# Reading a Nanobody Interface on PRPP Synthetase, One Mutation at a Time

The surface covered here is a shallow patch where helices, strands and loops meet. Greasy side chains sit near its middle, and acidic ones are scattered around them. It belongs to phosphoribosylpyrophosphate synthetase from Bacteroidota, an enzyme that makes a building block for nucleotides; the sequence below may be only one domain of it. The binder is a nanobody.

Structures and binding effects alike come from computation, not the bench, so every outcome below is a prediction.

Target: MAQTTPIPQMKTLNACLDKMIEQGYTENFKAENGGLQSLDSNKVYSPRDIKVVNFYRFEGISNPDDNSILYVIETSDGKKGTLIDAYGAYADPAVAKLIVDIDEIQKQEHFSEKH

Starting nanobody: QVQLVESGGGLVQAGGSLRLSCAVSGRTSIIRAAGWFRQAPGKEREFVATIRWGSGDTLYADSVKGRFTISRDTAKNMVFLQMNSLKIEDTALYYCAVAYFWNPRLLVRPVFYSYWGQGTQVTVSS

Residues are counted straight along each chain, not by an antibody numbering scheme.

On the target, L13, N14, L17, D18 and I21 line one helix, while D65 and D66 sit in another. Strands supply N28, S68, I84, D85 and A86. Loops supply T26, L39, D40, Y90, A91 and D92.

The nanobody reaches this patch mostly with its third loop, CDR3. In the starting model, Y100 and F101 lie against the helix with L17, W102 covers L39, and L106 rests on I84, D85 and A86. Binder R109 pairs with target D66. From CDR1, R32 forms a salt bridge with D40, and from CDR2, R52 reaches L39.

Each round below tests one or two mutations against the reference, meaning the best design so far.

## Y to R at position 100, F to M at position 101

These neighbors sit in CDR3. Y100 packs against target L17, D18 and I21; F101 packs against L13, L17 and I84.

Together the mutations are predicted to improve binding, and both carry forward. R100 now forms a salt bridge with target D18 and hydrogen bonds with N14, while M101 keeps only I84. The binder's placement also shifts. A positive charge beside D18 probably helps, but this round can't say which mutation deserves the credit.

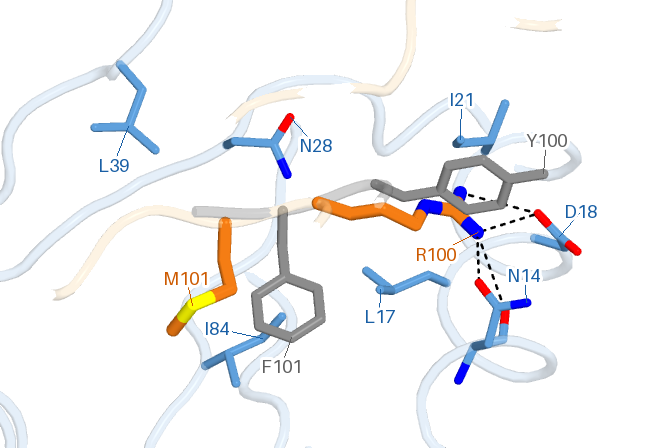
Y to R at position 100 and F to M at position 101, with old side chains in gray, new ones in orange, and target residues N14, L17, D18, I21, N28, L39 and I84 in blue. Each close-up shows one of several predicted models, with close polar atoms joined by dashes; a bond that most other predictions lack is treated as absent in the text.

## Y to P at position 115

Late in CDR3, Y115 packs on target N14 and hydrogen-bonds to it.

Predicted affinity rises, and P115 joins the reference. Curiously, the proline has no lasting contact with the target. The changes are elsewhere: the side chains of R32 and R52 regain hydrogen bonds to the backbone of target T26 and L39, while binder R27 loses a salt bridge with D18. Those regained bonds may contribute, but the contacts don't fully explain the gain.

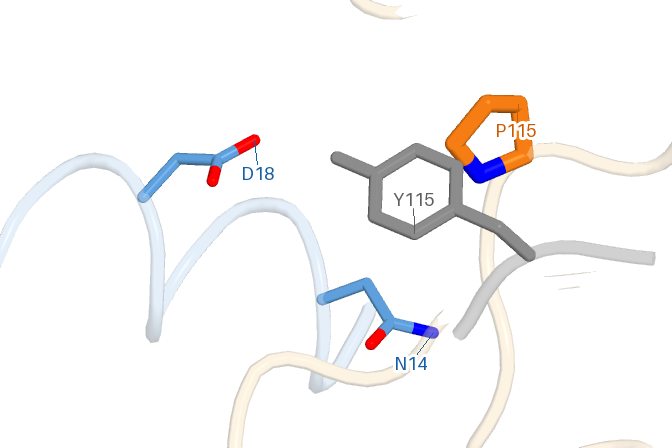
Y to P at position 115, shown with target residues N14 and D18.

## S to K at position 114

S114, also in CDR3, is a small polar residue resting against target N14.

The lysine is predicted to impair binding severely, so the serine stays. On paper it looks attractive, since K114 keeps N14 and adds a salt bridge with target D18. Yet R32 and R52 lose their hydrogen bonds to the target backbone, and R52 ends up near target K30, which is also positive. That repulsion may cost something, though it hardly accounts for so large a drop.

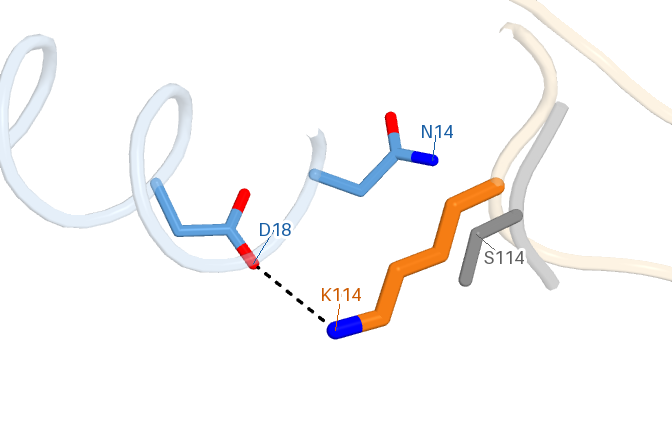
S to K at position 114, shown with target residues N14 and D18.

## R to K at position 32

In CDR1, R32 forms a salt bridge with target D40, and its side chain hydrogen-bonds to the backbone of T26.

Predicted affinity is essentially unchanged, and the reference keeps its arginine. K32 retains the salt bridge but loses the bond to T26, and a few CDR3 contacts with target Y90 and A91 disappear too. The likely reading is that positive charge facing D40 matters most here, and lysine supplies it as well.

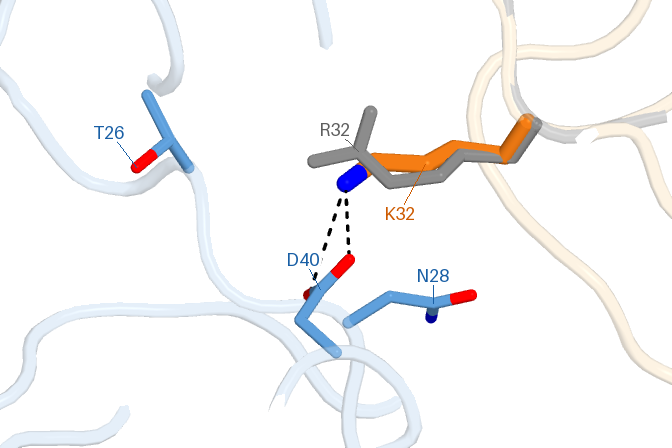
R to K at position 32, shown with target residues T26, N28 and D40.

## W to L at position 102

W102 lies in the middle of CDR3. Its backbone hydrogen-bonds to target N28, and its broad aromatic side chain covers L39.

This mutation is predicted to impair binding, and it is dropped. L102 keeps the backbone bond and still packs on L39, now touching N28 as well, so the list of contacts barely registers the loss. Leucine is smaller than tryptophan, and probably buries less of the greasy surface.

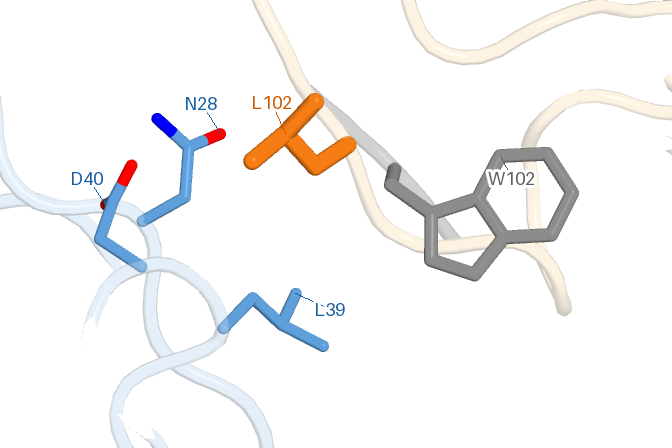
W to L at position 102, shown with target residues N28, L39 and D40.

## R to L at position 100, W to R at position 102

This pair changes the character of both positions. R100 packs on target L17, D18 and I21 and forms a salt bridge with D18; W102 covers L39 and bonds to N28 through its backbone.

Predicted affinity falls sharply, and neither mutation is kept. The modelling doesn't settle on a trustworthy arrangement, so there are no new contacts to interpret. Leucine cannot pair with D18 by charge, and arginine gives up tryptophan's aromatic surface. Either could hurt, and the round doesn't separate them.

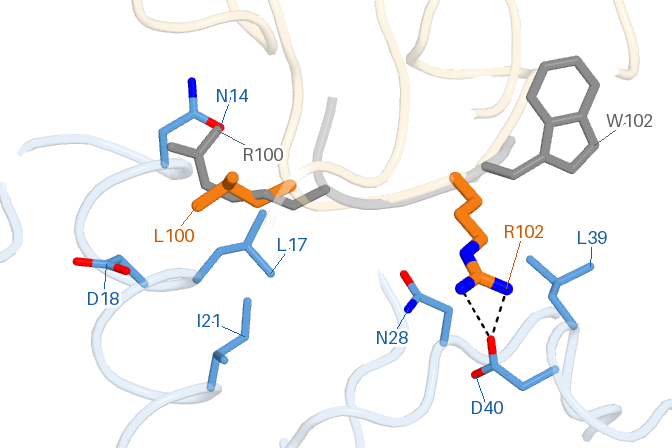
R to L at position 100 and W to R at position 102, shown with target residues N14, L17, D18, I21, N28, L39 and D40.

## R to M at position 109, S to E at position 114

Toward the end of CDR3, R109 forms a salt bridge with target D66 and packs on Y90. S114 rests on N14.

The pair is predicted to impair binding, and the reference stands. M109 still packs on target Y90 but has no charge to offer D66, and E114 touches N14 much as the serine did. Losing the salt bridge is a plausible cause, although the new negative charge at 114 may share the blame.

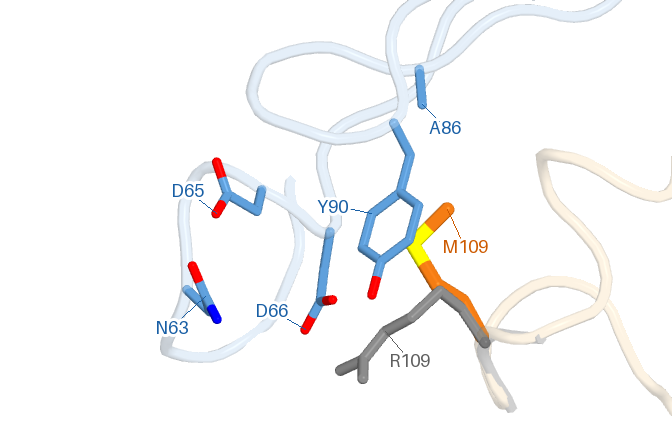
R to M at position 109, shown with target residues N63, D65, D66, A86 and Y90.

## R to A at position 32

This round returns to CDR1, where R32 holds target D40 by a salt bridge and the backbone of T26 by a hydrogen bond.

Binding is predicted to suffer badly, and the arginine remains. A32 makes no lasting contact with the target. Binder R52 picks up a salt bridge with D40, but that doesn't rescue the design. Alanine is small and uncharged, which fits the earlier result: lysine, which keeps the charge, was tolerated.

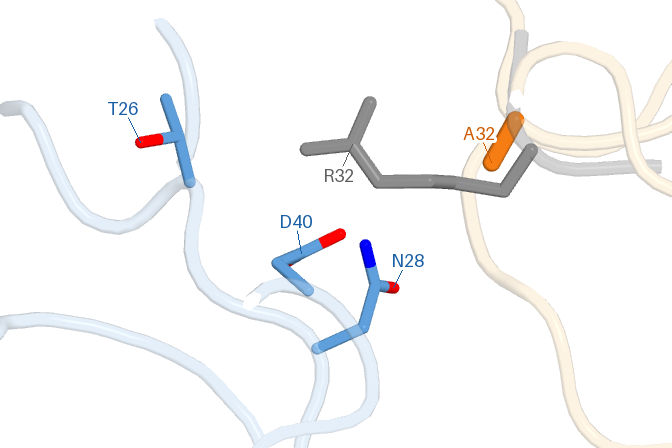
R to A at position 32, shown with target residues T26, N28 and D40.

## R to G at position 109, S to L at position 114

R109 still pairs with target D66 and packs on Y90, and S114 still sits against N14.

A large drop in predicted affinity follows, so both mutations are discarded. G109 has no side chain and no lasting contact with the target, while L114 goes on packing against N14. The missing charge opposite D66 is the likelier problem, but the two mutations weren't tested apart.

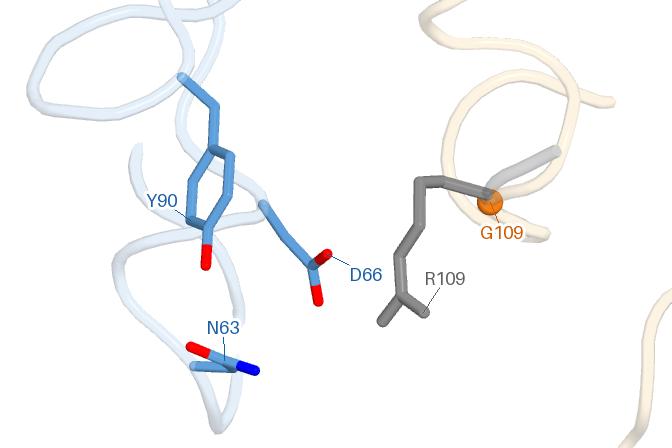
R to G at position 109, shown with target residues N63, D66 and Y90.

## R to P at position 109

Here position 109 changes alone. The arginine's contacts are the same two: a salt bridge with target D66 and packing on Y90.

Proline is predicted to impair binding by a wide margin, and the reference is untouched. P109 still packs on target Y90, so that contact evidently isn't enough. What disappears is the charge pairing with D66, the probable reason for the loss.

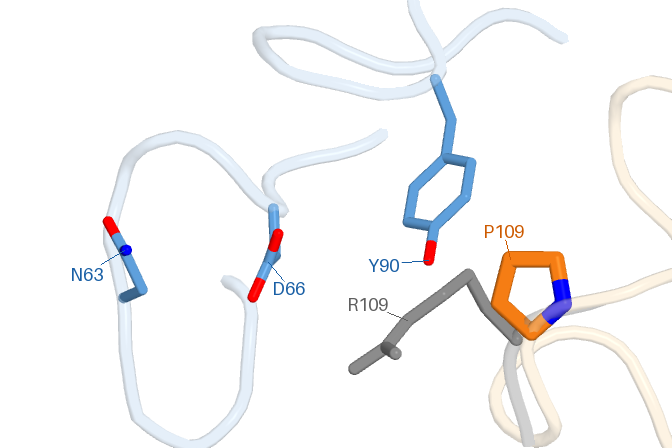
R to P at position 109, shown with target residues N63, D66 and Y90.

## M to F at position 101

This mutation restores the residue the starting design had. In the reference, M101 packs only on target I84.

It is predicted to improve binding, and F101 goes into the reference. The aromatic ring packs on target L13, L17 and I84, a broader greasy contact that likely drives the gain. Nearby, N103's side chain hydrogen-bonds to the backbone of I84, and R109 now packs on D65. The result also hints that methionine wasn't the helpful half of the first round, though position 115 has changed since then.

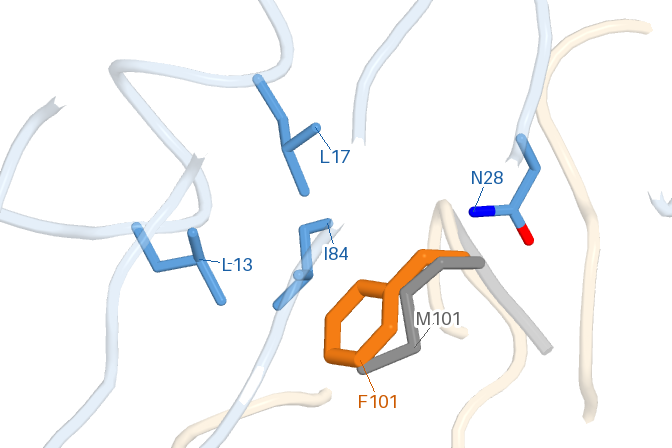
M to F at position 101, shown with target residues L13, L17, N28 and I84.

## R to H at position 100

R100 packs on target L17 and D18 and forms a salt bridge with D18.

Histidine is predicted to impair binding, so arginine stays. H100 still packs on L17 and makes a hydrogen bond to D18, but the salt bridge is gone. Histidine is often uncharged at neutral pH, so it is probably a weaker partner for an acidic residue.

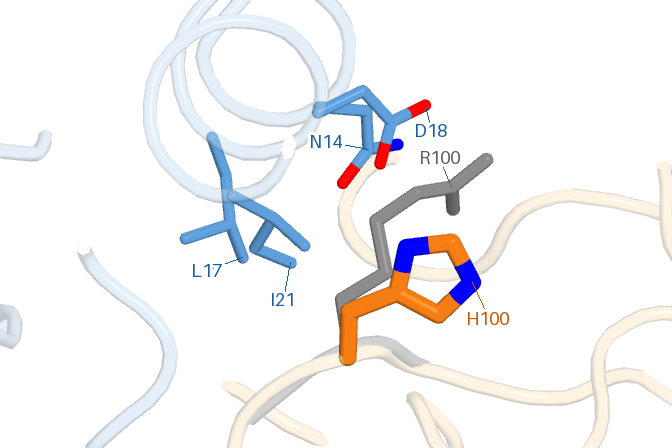
R to H at position 100, shown with target residues N14, L17, D18 and I21.

## I to N at position 30, S to K at position 114

I30, in CDR1, only brushes target I21, and S114 now has just a light touch on N14.

The pair leaves predicted affinity about where it was, and the reference doesn't change. N30 packs on target I21, while K114 packs on N14 and forms a salt bridge with D18. Meanwhile R100 loses its packing on D18. With R100 already serving that acidic residue, a second positive charge may add little.

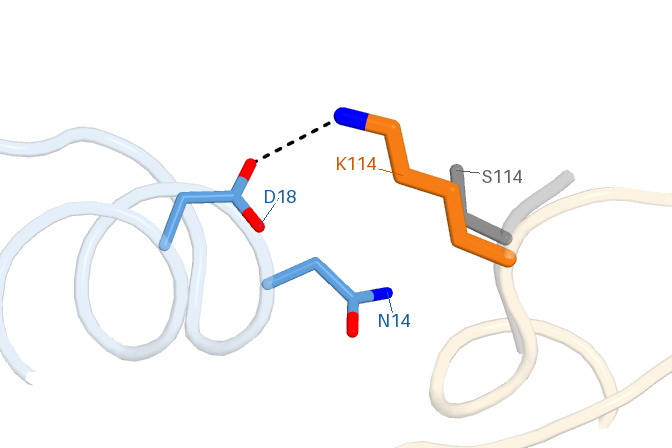
S to K at position 114, shown with target residues N14 and D18.

## S to R at position 114

The serine, grazing target N14, is replaced on its own this time.

No real change in binding is predicted, and the serine is retained. R114 packs on N14 and forms a salt bridge with target D18, yet these extra contacts bring no visible benefit. Again, D18 already has a positive partner in R100, which may be why.

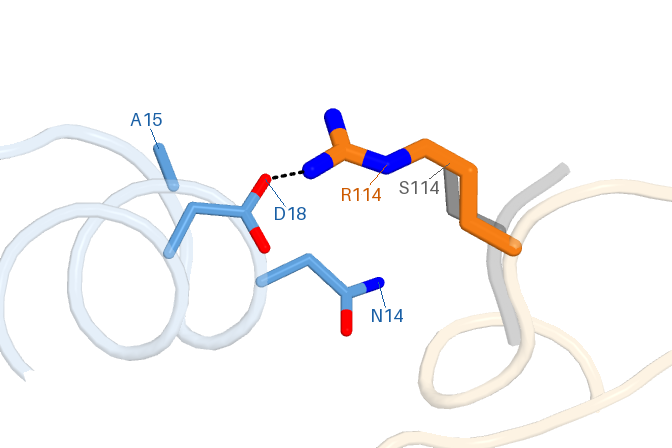
S to R at position 114, shown with target residues N14, A15 and D18.

## S to K at position 114, alone

This is the same mutation as in the third round, but the reference now carries F101 instead of M101. S114 lightly touches target N14.

Predicted affinity holds steady, and the reference remains. K114 packs on N14 without a salt bridge to D18, and R32 also packs on N28. The earlier severe loss doesn't recur, so the effect seems to depend on the surrounding design. The contacts don't show why.

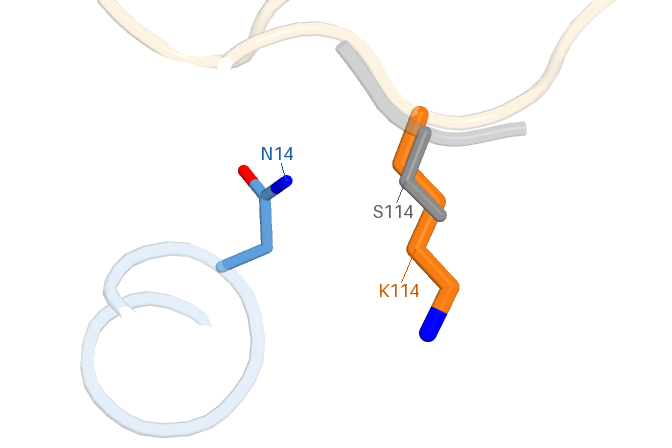
S to K at position 114, shown with target residue N14.

## R to Y at position 109

R109 now packs on target D65 as well as forming its salt bridge with D66.

Tyrosine is predicted to weaken binding greatly, and it is rejected. Y109 makes only slight contact with target Y90, and binder F112 loses its packing on D66. An aromatic ring adds bulk, but it cannot replace the positive charge between two acidic residues.

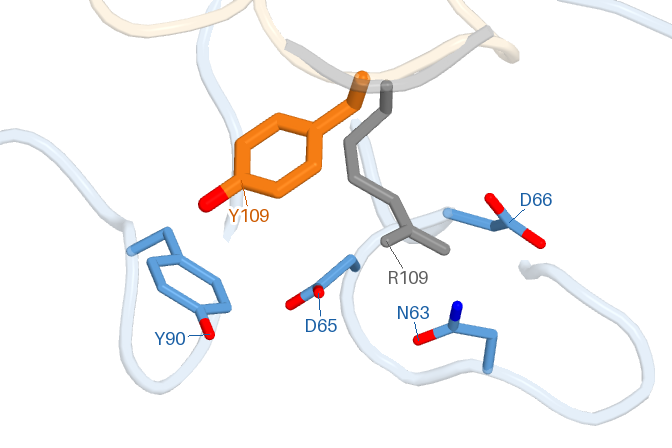
R to Y at position 109, shown with target residues N63, D65, D66 and Y90.

## L to R at position 106

L106, in CDR3, packs on target I84, D85 and A86.

The mutation is predicted to impair binding, and leucine keeps its place. R106's side chain hydrogen-bonds to the backbone of target D65, but of the old packing only A86 is left. A charged side chain probably suits this partly greasy spot less well than leucine.

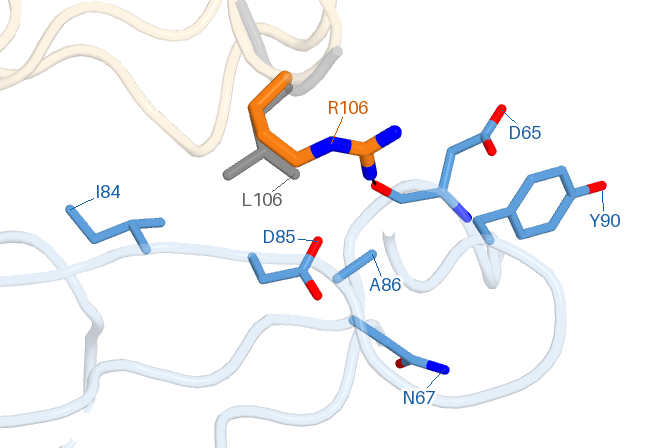
L to R at position 106, shown with target residues D65, N67, I84, D85, A86 and Y90.

## L to M at position 106, R to N at position 109

L106 covers target I84, D85 and A86, while R109 packs on D65 and pairs with D66.

Together they are predicted to impair binding, and neither is adopted. M106 keeps all three of leucine's contacts. N109 hydrogen-bonds to D66 and to the backbone of D65, but it is uncharged, which may explain much of the loss. V111 also loses its backbone hydrogen bond to target N14, and the pair can't be untangled.

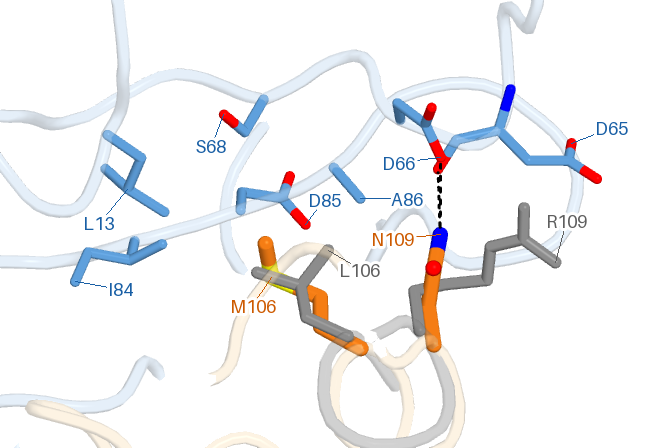
L to M at position 106 and R to N at position 109, shown with target residues L13, D65, D66, S68, I84, D85 and A86.

## The best design

The best design is the reference set by the return to F101. It differs from the start at two positions, R100 and P115, and its predicted affinity is far higher.

Final nanobody: QVQLVESGGGLVQAGGSLRLSCAVSGRTSIIRAAGWFRQAPGKEREFVATIRWGSGDTLYADSVKGRFTISRDTAKNMVFLQMNSLKIEDTALYYCAVARFWNPRLLVRPVFYSPWGQGTQVTVSS

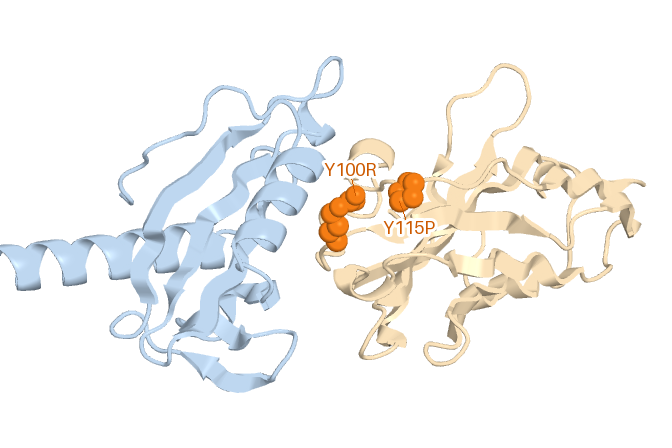
The whole final complex, with the target in pale blue, the binder in pale orange, and the side chains that differ from the start as orange spheres.

## What this target wants from a binder

The predictions favor positive charge at three binder positions, each facing acidic residues on the target. At 109, arginine pairs with D66; every replacement tried is predicted to hurt, and proline and tyrosine show this without a second mutation. At 100, arginine serves D18 better than histidine does. At 32, arginine or lysine can hold D40, but alanine can't.

Between those charges, the predictions favor greasy bulk. Phenylalanine at 101 outdoes methionine by covering L13, L17 and I84. Tryptophan at 102 is preferred to leucine over L39. Leucine at 106 suits I84, D85 and A86 better than arginine; methionine there was tried only alongside a change at 109, so its own effect is unknown.

Position 115 favors proline over tyrosine for reasons the contacts leave partly open. Position 114 gains nothing from lysine or arginine in the later reference, and lysine was predicted to be costly in an earlier one, so an extra salt bridge there is no guarantee of better binding.

What to avoid, then, is removing the charge at 32, 100 or 109, shrinking the aromatic residues at 101 and 102, or putting a charge at 106. R52, N103, R105, V111 and F112 also touch the target in the final model, but none was mutated, so their importance remains untested.